Interviewer: What is the target, and where does the binder sit?

Designer: It is a NUDIX hydrolase from Alphaproteobacteria. A nanobody is modelled against a helix and the neighbouring loops and strands. The structures and binding effects, however believable, are computed rather than measured.

Interviewer: Here are the sequences, numbered sequentially along each chain.

Target: MQVARQIAALPFRHEDDGTVRVLLVTSREAKRWIIPKGWPWPGCDDWLGAAHEAREEAGIIGRMAPTALGSFVYEKRRSTSIIPVRVTVYLLEVTDMLDDWPEKHERQRAWFTPAEAAQAVDVPGLKAMLQSVADLARSARL

Starting nanobody: QVQLVETGGGLVQPGGSLRLSCTASGFNIRYYFMTWYRQAPGKQRELVAVIDSATGMTNYTDSVRGRFTISRDNTKNMVYLQMNSLKPEDTAVYYCNVYKGSSWGQGTQVTVSS

A model of the two together, with the target as the first chain:
């Protein structure tokens, strides 16, 4: 079975108490909590493409870690098939948020603790990644 | 109305340098990923360089990495491409755009020839 590949940003911010929060967005149709993601940008490194997806879907600006945090797999439902998609995830330290952005009227965005975010998303690999994000974000000062 | 105007092209010898400019109007480049593309005769348009105008993060196609530098001036709403160590294979019409933008300027011709 061929596995398609996507890229994603895992947006986070530091709190005054030393903890982190992560930002999730809703999917367009099912309104499920996910991280900003999309298809690779031809001719461009994946980490910068992930930053672009975050700008478009969540209206966020930030610093990107160019080394991937990891990946997870989910099944994407198509009209005639279900395909597995591997999503390579990059950390994005949020430095600013836009009040107006391309997908503002199609998606909600919200800040979660890592534990809340893990409970809110459906995909097991993404849940696991979110549960560990506080340690990884602390190490990956951007 | 979105408009993009490319300038700065010309004829240059191999090893030479040129600086291209892109003047954007009808939108604020600060919030966008801005790009340079090029199209050589008989070839498809290809991505050359990209900058996130908000953060200054950049990326380049392998054939120009280390030789070309994309930059921007958000206060002038302009994007630039500094091209050093030019080679004959860099000969093309160069275009700037917003990433995935559908509005194209006329481009600026760069010719590298002895």
């Amino acid at each position: 079975m061929q596995v398609a590949r996507q890229i994603a940003a895992l947006p986070f911010r530091h709190e005054d108490d030393g903890t982190v929060r992560v930002l999730l967005v809703t999917s367009r149709e099912a309104k499920r909590w996910i991280i900003p993601k999309g298809w690779p940008w031809p001719g461009c490194d994946d980490w910068l493409g992930a930053a672009h997806e975050a700008r478009e879907e969540a209206g966020i600006i930030g610093r990107m870690a160019p080394t991937a945090l990891g990946s997870f797999v989910y099944e994407k439902r198509r009209s005639t098939s279900i395909i597995p998609v591997r999503v390579t995830v990059y950390l994005l330290e949020v430095t600013d948020m836009l009040d107006d952005w391309p997908e503002k009227h199609e998606r909600q965005r919200a800040w979660f603790t890592p534990a809340e975010a893990a409970q809110a998303v459906d995909v097991p690999g993404l849940k696991a990644m979110l549960q560990s994000v506080a340690d990884l974000a602390r190490s990956a000062r951007l | 109305q979105v408009q993009l105007v490319e300038t700065g092209g010309g004829l240059v010898q191999p090893g030479g340098s040129l600086r291209l400019s892109c003047t954007a109007s009808g939108f604020n480049i600060r919030y966008y990923f801005m790009t340079w593309y090029r199209q050589a005769p008989g070839k498809q348009r290809e991505l050359v360089a990209v900058i996130d105008s908000a953060t200054g993060m950049t990326n380049y196609t392998d054939s120009v990495r280390g030789r070309f530098t994309i930059s921007r001036d958000n206060t002038k709403n302009m994007v630039y491409l500094q091209m050093n160590s030019l080679k004959p294979e860099d000969t093309a019409v160069y275009y700037c755009n917003v990433y995935k933008g559908s509005s194209w300027g006329q481009g600026t011709q760069v010719t590298v020839s002895s």

The first variant changes the nanobody's Tyr32 to Met, Thr58 to Val and Asn59 to Lys. What happens?

Designer: Predicted binding is weaker. In CDR2, Asn59 hydrogen-bonds to the backbone and side chain of target Asp45. Lysine substitutes a salt bridge, while the binder's Phe33 and Val50 lose contact with target Trp41. No single replacement can be blamed.

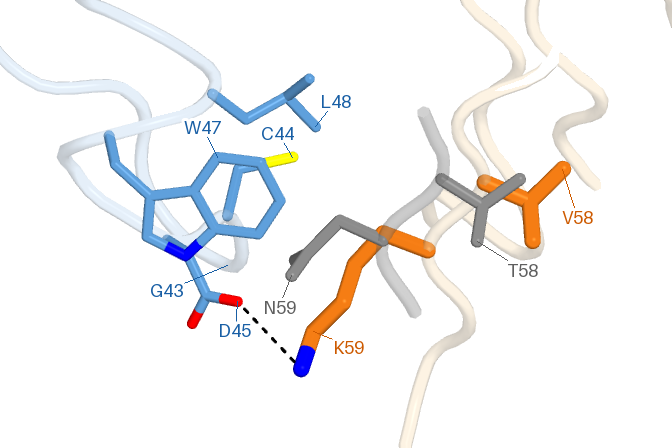
Asn59 to Lys and Thr58 to Val near target Asp45, Trp47 and Leu48, with old side chains gray, new ones orange and target residues blue. Dashes in these pictures mark polar contacts in a single prediction; some don't hold up in repeat predictions, and the text doesn't count them.

Interviewer: What about Thr55 to Arg?

Designer: It is expected to reduce affinity sharply. This CDR2 threonine only grazes target Arg55, Ile61 and Gly62. The variant has no reliable placement, perhaps because a long, positive side chain fits poorly near the target's arginines.

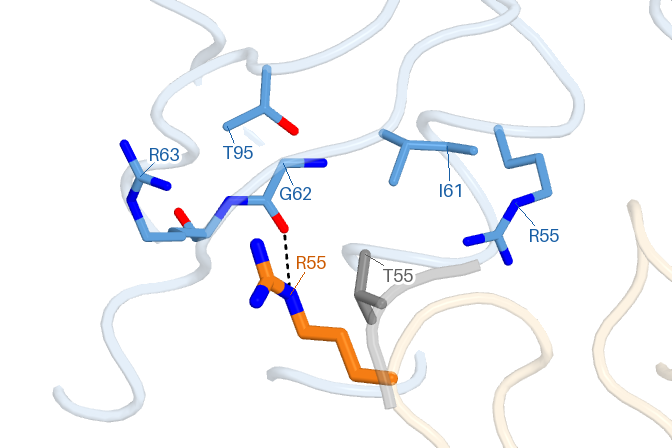
Thr55 to Arg near target Arg55, Ile61 and Arg63.

Interviewer: And Tyr31 to Pro, Met57 to Gln and Thr58 to Ser?

Designer: Computed binding goes up, and this becomes the baseline. In CDR1, Pro31 keeps the backbone hydrogen bond to target Arg55. In CDR2, Gln57 gives up methionine's contact with target Leu48 but still lies against Trp47 and Met64, and its amide side chain comes with a new hydrogen bond to the Met64 backbone. The binder's Arg30 and Arg65 gain salt bridges to target Asp96 and Asp45, respectively.

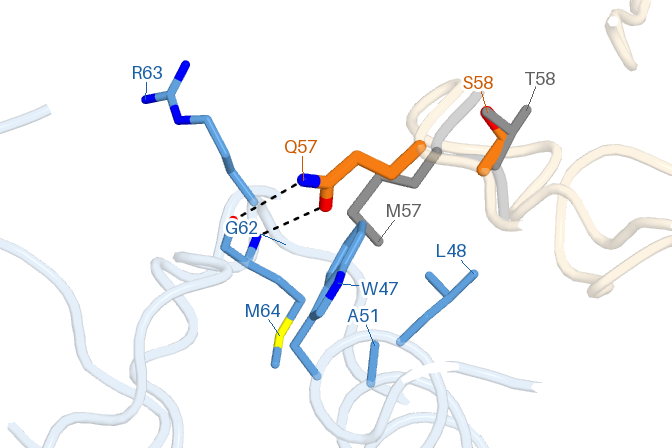
Met57 to Gln and Thr58 to Ser near target Trp47, Leu48 and Met64.

Interviewer: From there, Phe33 to Gln, Tyr99 to Phe and Lys100 to Leu?

Designer: This is expected to be a much weaker binder, with no dependable pose. Phe33, in CDR1, nestles among target Trp41, Leu48, Ala51, His52 and Arg55, a largely nonpolar patch that glutamine may suit poorly. In CDR3, Phe99 also lacks tyrosine's hydroxyl for bonding to target Trp41.

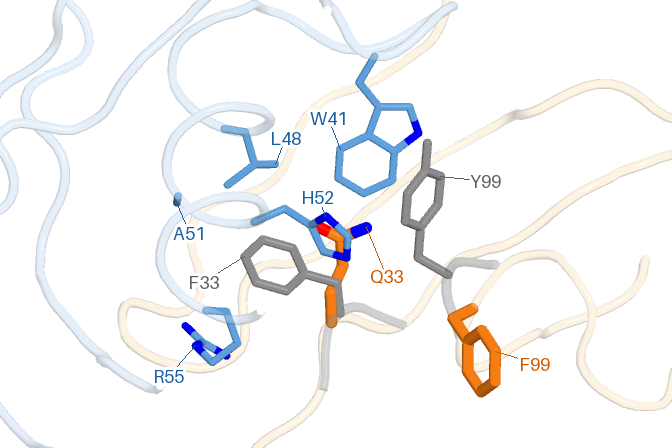
Phe33 to Gln and Tyr99 to Phe, laid onto the baseline pose near target Trp41 and His52.

Interviewer: How about Phe33 to Trp, Asn59 to Glu and Tyr99 to Ser?

Designer: Predicted binding is far weaker. Trp33 touches the same target residues as phenylalanine. Glu59 loses the bonds to target Asp45, plausibly through charge repulsion, and little Ser99 hydrogen-bonds to target His52 but no longer reaches Trp41.

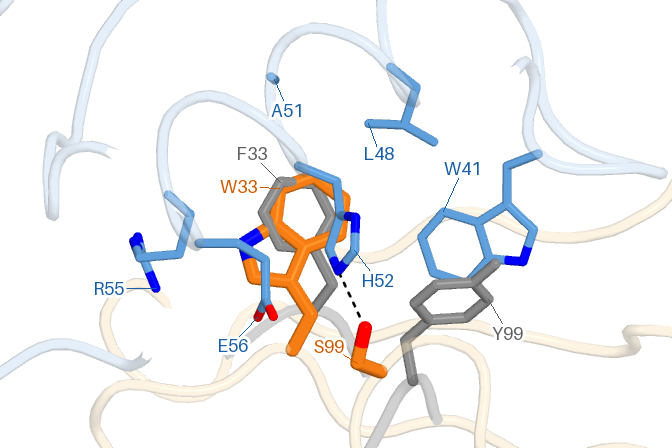
Phe33 to Trp and Tyr99 to Ser near target Trp41, Leu48 and His52.

Interviewer: What does Thr55 to Val do?

Designer: Computed binding drops steeply, and the model cannot settle on a pose. Valine is about threonine's size, with a methyl in place of the hydroxyl. Threonine's faint contacts with target Ile61 and Gly62 don't explain the drop.

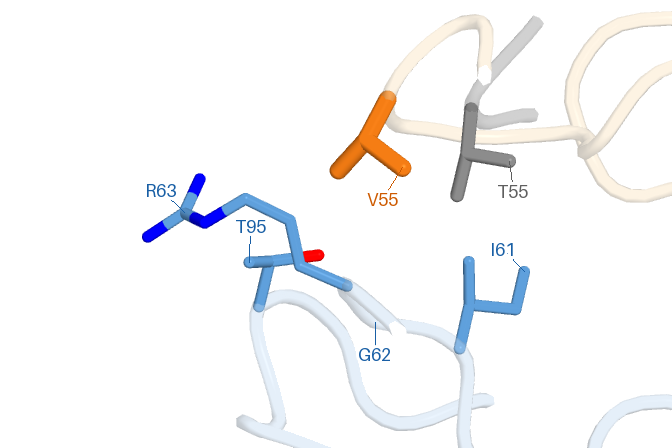
Thr55 to Val near target Ile61, Gly62 and Arg63.

Interviewer: And changing Pro31 back to Tyr?

Designer: That is expected to reduce affinity. Both residues bond through their backbone to target Arg55 and rest against Leu98, so the contacts offer no explanation. Proline may help by stiffening CDR1.

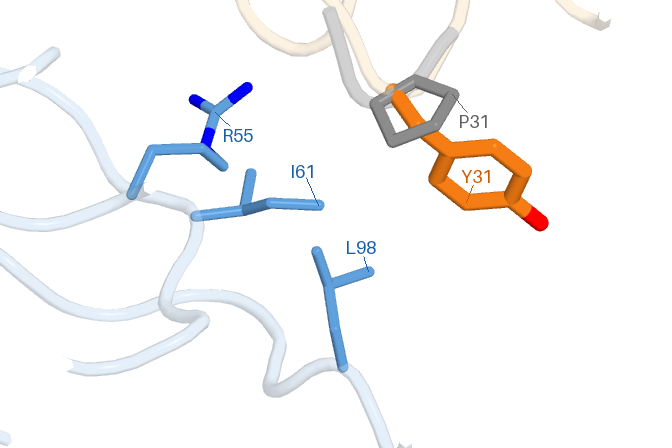
Pro31 to Tyr near target Arg55 and Leu98.

Interviewer: What about Asn59 to Lys alone?

Designer: Predicted binding is much weaker. Lysine again trades the hydrogen bonds to target Asp45 for a salt bridge, and the binder's Gln57 loses its hold on target Met64. A short, neutral amide seems to fit better than a long, oppositely charged side chain.

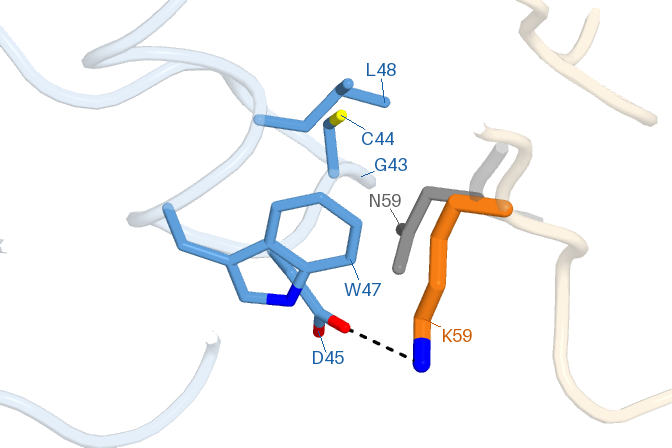
Asn59 to Lys near target Asp45 and Leu48.

Interviewer: Then Phe33 to Pro, Asn59 to Gly and Tyr99 to Met?

Designer: Computed binding goes down heavily, and the placement is uncertain. The variant removes the rings lying against target Trp41 and His52, along with the amide that meets Asp45. Any of these could matter.

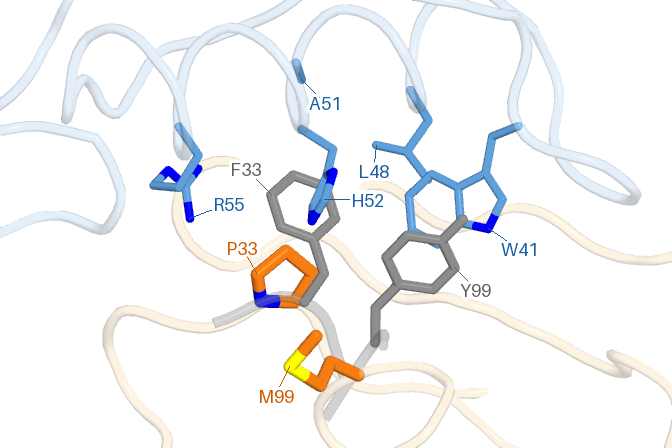
Phe33 to Pro and Tyr99 to Met, laid onto the baseline pose near target Trp41 and His52.

Interviewer: Suppose we take Phe33 to Tyr, Gln57 to Arg and Asn59 to Leu?

Designer: The variant is expected to be a far weaker binder, again without a trustworthy pose. Tyr33 adds a hydroxyl to a well-packed ring, Arg57 brings length and charge near target Met64, and Leu59's side chain cannot hydrogen-bond to target Asp45. Their effects can't be separated.

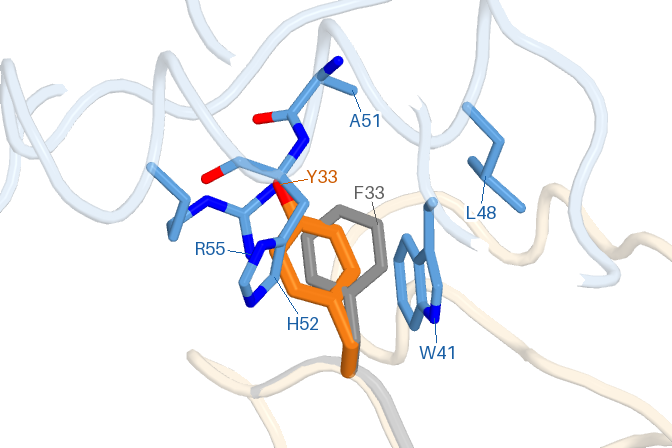
Phe33 to Tyr, laid onto the baseline pose near target Leu48, Ala51 and His52.

Interviewer: What about Tyr99 to Leu?

Designer: It is expected to enhance affinity and is carried into the baseline. Leucine still touches target Trp41 and His52. Tyrosine's hydrogen bond to Trp41 goes, but the binder's Tyr37 supplies one, and its Lys100 gains a salt bridge to target Glu53. The smaller side chain may let these neighbours settle in, outweighing lost contacts at the binder's Phe33, Val50 and Asn59.

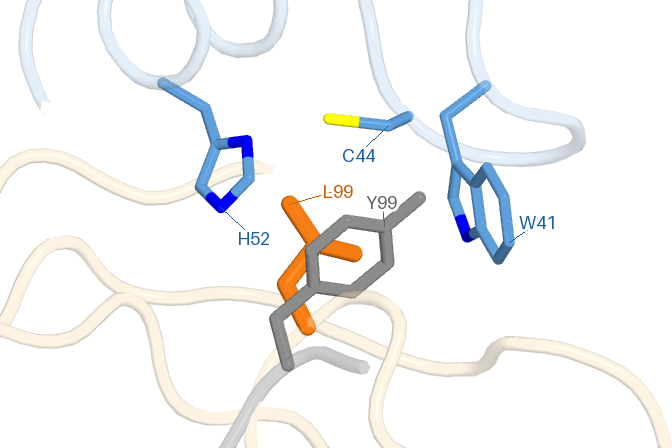
Tyr99 to Leu near target Trp41 and His52.

Interviewer: On that baseline, Pro31 to Asp, Thr55 to Val and Ser102 to Thr?

Designer: Predicted binding is far weaker, with no clear docking position. Ser102 has no lasting contact to lose. Asp31 gives up proline's rigidity beside target Arg55, but Val55 is also a suspect, given its earlier result.

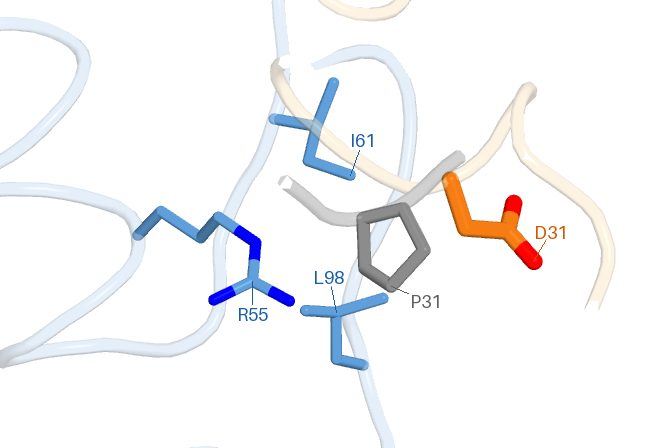
Pro31 to Asp near target Arg55 and Leu98.

Interviewer: And Pro31 to Asp and Thr55 to Val with Ser53 to Ala?

Designer: Computed binding again falls a long way, and the pose is unresolved. Ser53, in CDR2, makes no persistent contact either. Suspicion falls on the shared replacements, though this doesn't distinguish between them.

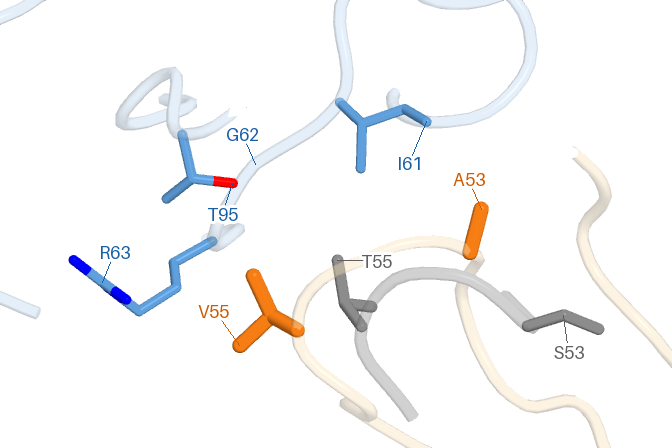
Thr55 to Val and Ser53 to Ala near target Ile61, Gly62 and Arg63.

Interviewer: What of Tyr32 to Ile, Thr55 to Val and Leu99 to Arg?

Designer: This is expected to be a stronger binder, and all three enter the baseline. Arg99 keeps the packing against target Trp41 and His52, and its charged tip adds a hydrogen bond to His52 and a salt bridge to Glu53. The binder's Phe33 and Thr35 gain contact with target Trp41 as Tyr37 and Lys100 lose it. Ile32, like tyrosine, only brushes target Arg55.

Val55 now rests on target Gly62 and forms a backbone hydrogen bond to Arg63. Its effect appears to depend on the rest of the binder, and no replacement here earns sole credit.

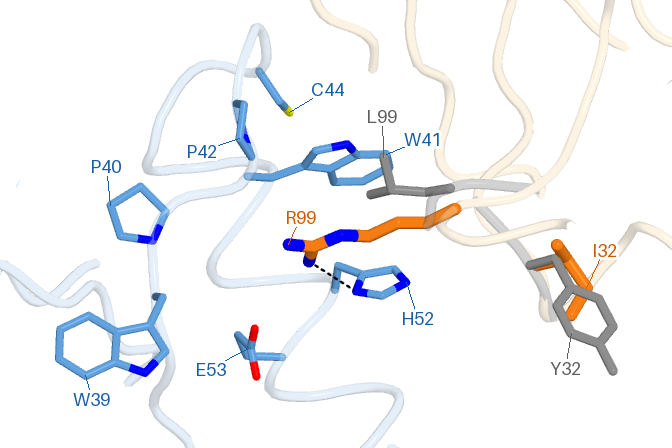
Leu99 to Arg and Tyr32 to Ile near target Trp41, His52 and Glu53.

Interviewer: And Phe33 to Gly?

Designer: It is expected to reduce affinity greatly, leaving no credible pose. Glycine removes the whole ring from the patch around target Leu48 and His52, probably leaving a gap and loosening the loop. As a lone replacement, it shows that the predictions depend on this side chain.

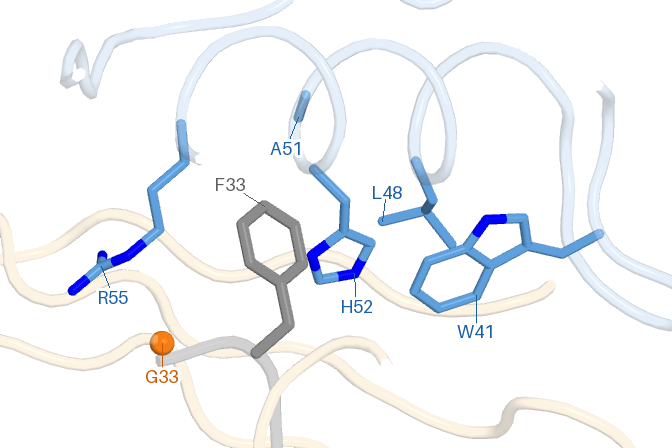
Phe33 to Gly near target Trp41, Leu48, His52 and Arg55.

Interviewer: What about Ser58 to Thr?

Designer: Predicted binding is essentially unchanged, so serine stays. Both small hydroxyl side chains merely skim target Trp47 and Leu48. The binder's Arg65 loses its salt bridge to target Asp45, with no evident net cost.

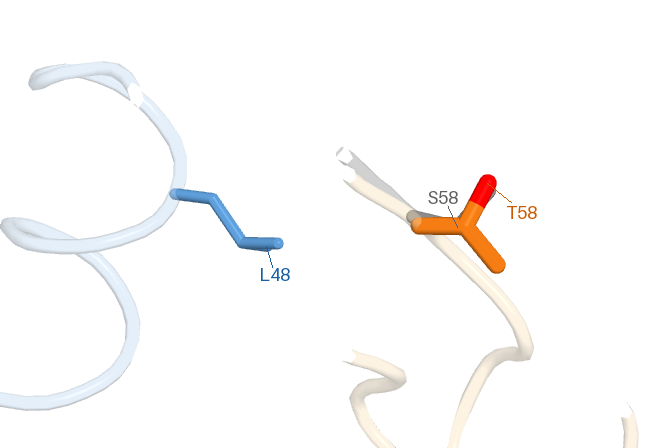
Ser58 to Thr near target Leu48.

Interviewer: Which design comes out best overall?

Designer: The one carrying Pro31, Ile32, Val55, Gln57, Ser58 and Arg99. Its predicted binding is far stronger than the starting nanobody's, and its interface is modelled with confidence.

Final nanobody: QVQLVETGGGLVQPGGSLRLSCTASGFNIRPIFMTWYRQAPGKQRELVAVIDSAVGQSNYTDSVRGRFTISRDNTKNMVYLQMNSLKPEDTAVYYCNVRKGSSWGQGTQVTVSS

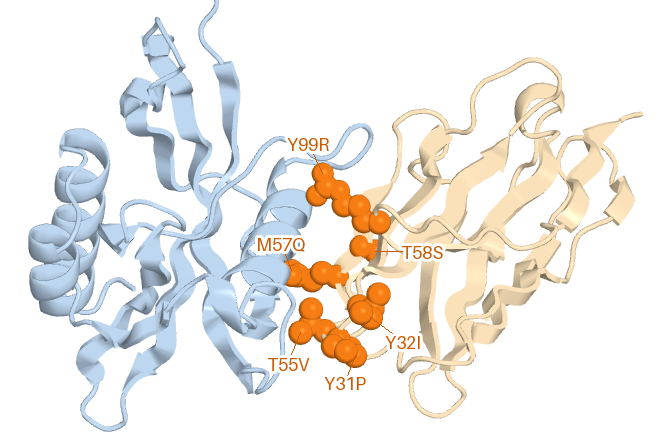
The whole final complex, with the target pale blue, the binder pale orange and side chains that differ from the start as orange spheres.

Interviewer: So what does this target want from a binder?

Designer: The predictions favor a nonpolar core, with Phe33 against the target helix and the binder's Thr35, Leu47 and Val50 around target Trp41. At binder position 99 they favor a side chain that packs against target Trp41 and His52: leucine serves, and arginine also reaches Glu53.

Around that core they favor neutral amides, with Asn59 at target Asp45 and Gln57 at the target's Met64 backbone, plus a rigid Pro31. The binder's Asp52 and Arg30 pair with target Arg55 and Asp96, though neither is varied here.

They argue against stripping the ring from binder position 33, putting lysine at 59 or putting arginine at 55. Valine at 55 is favored only in combination, here with Ile32 and Arg99.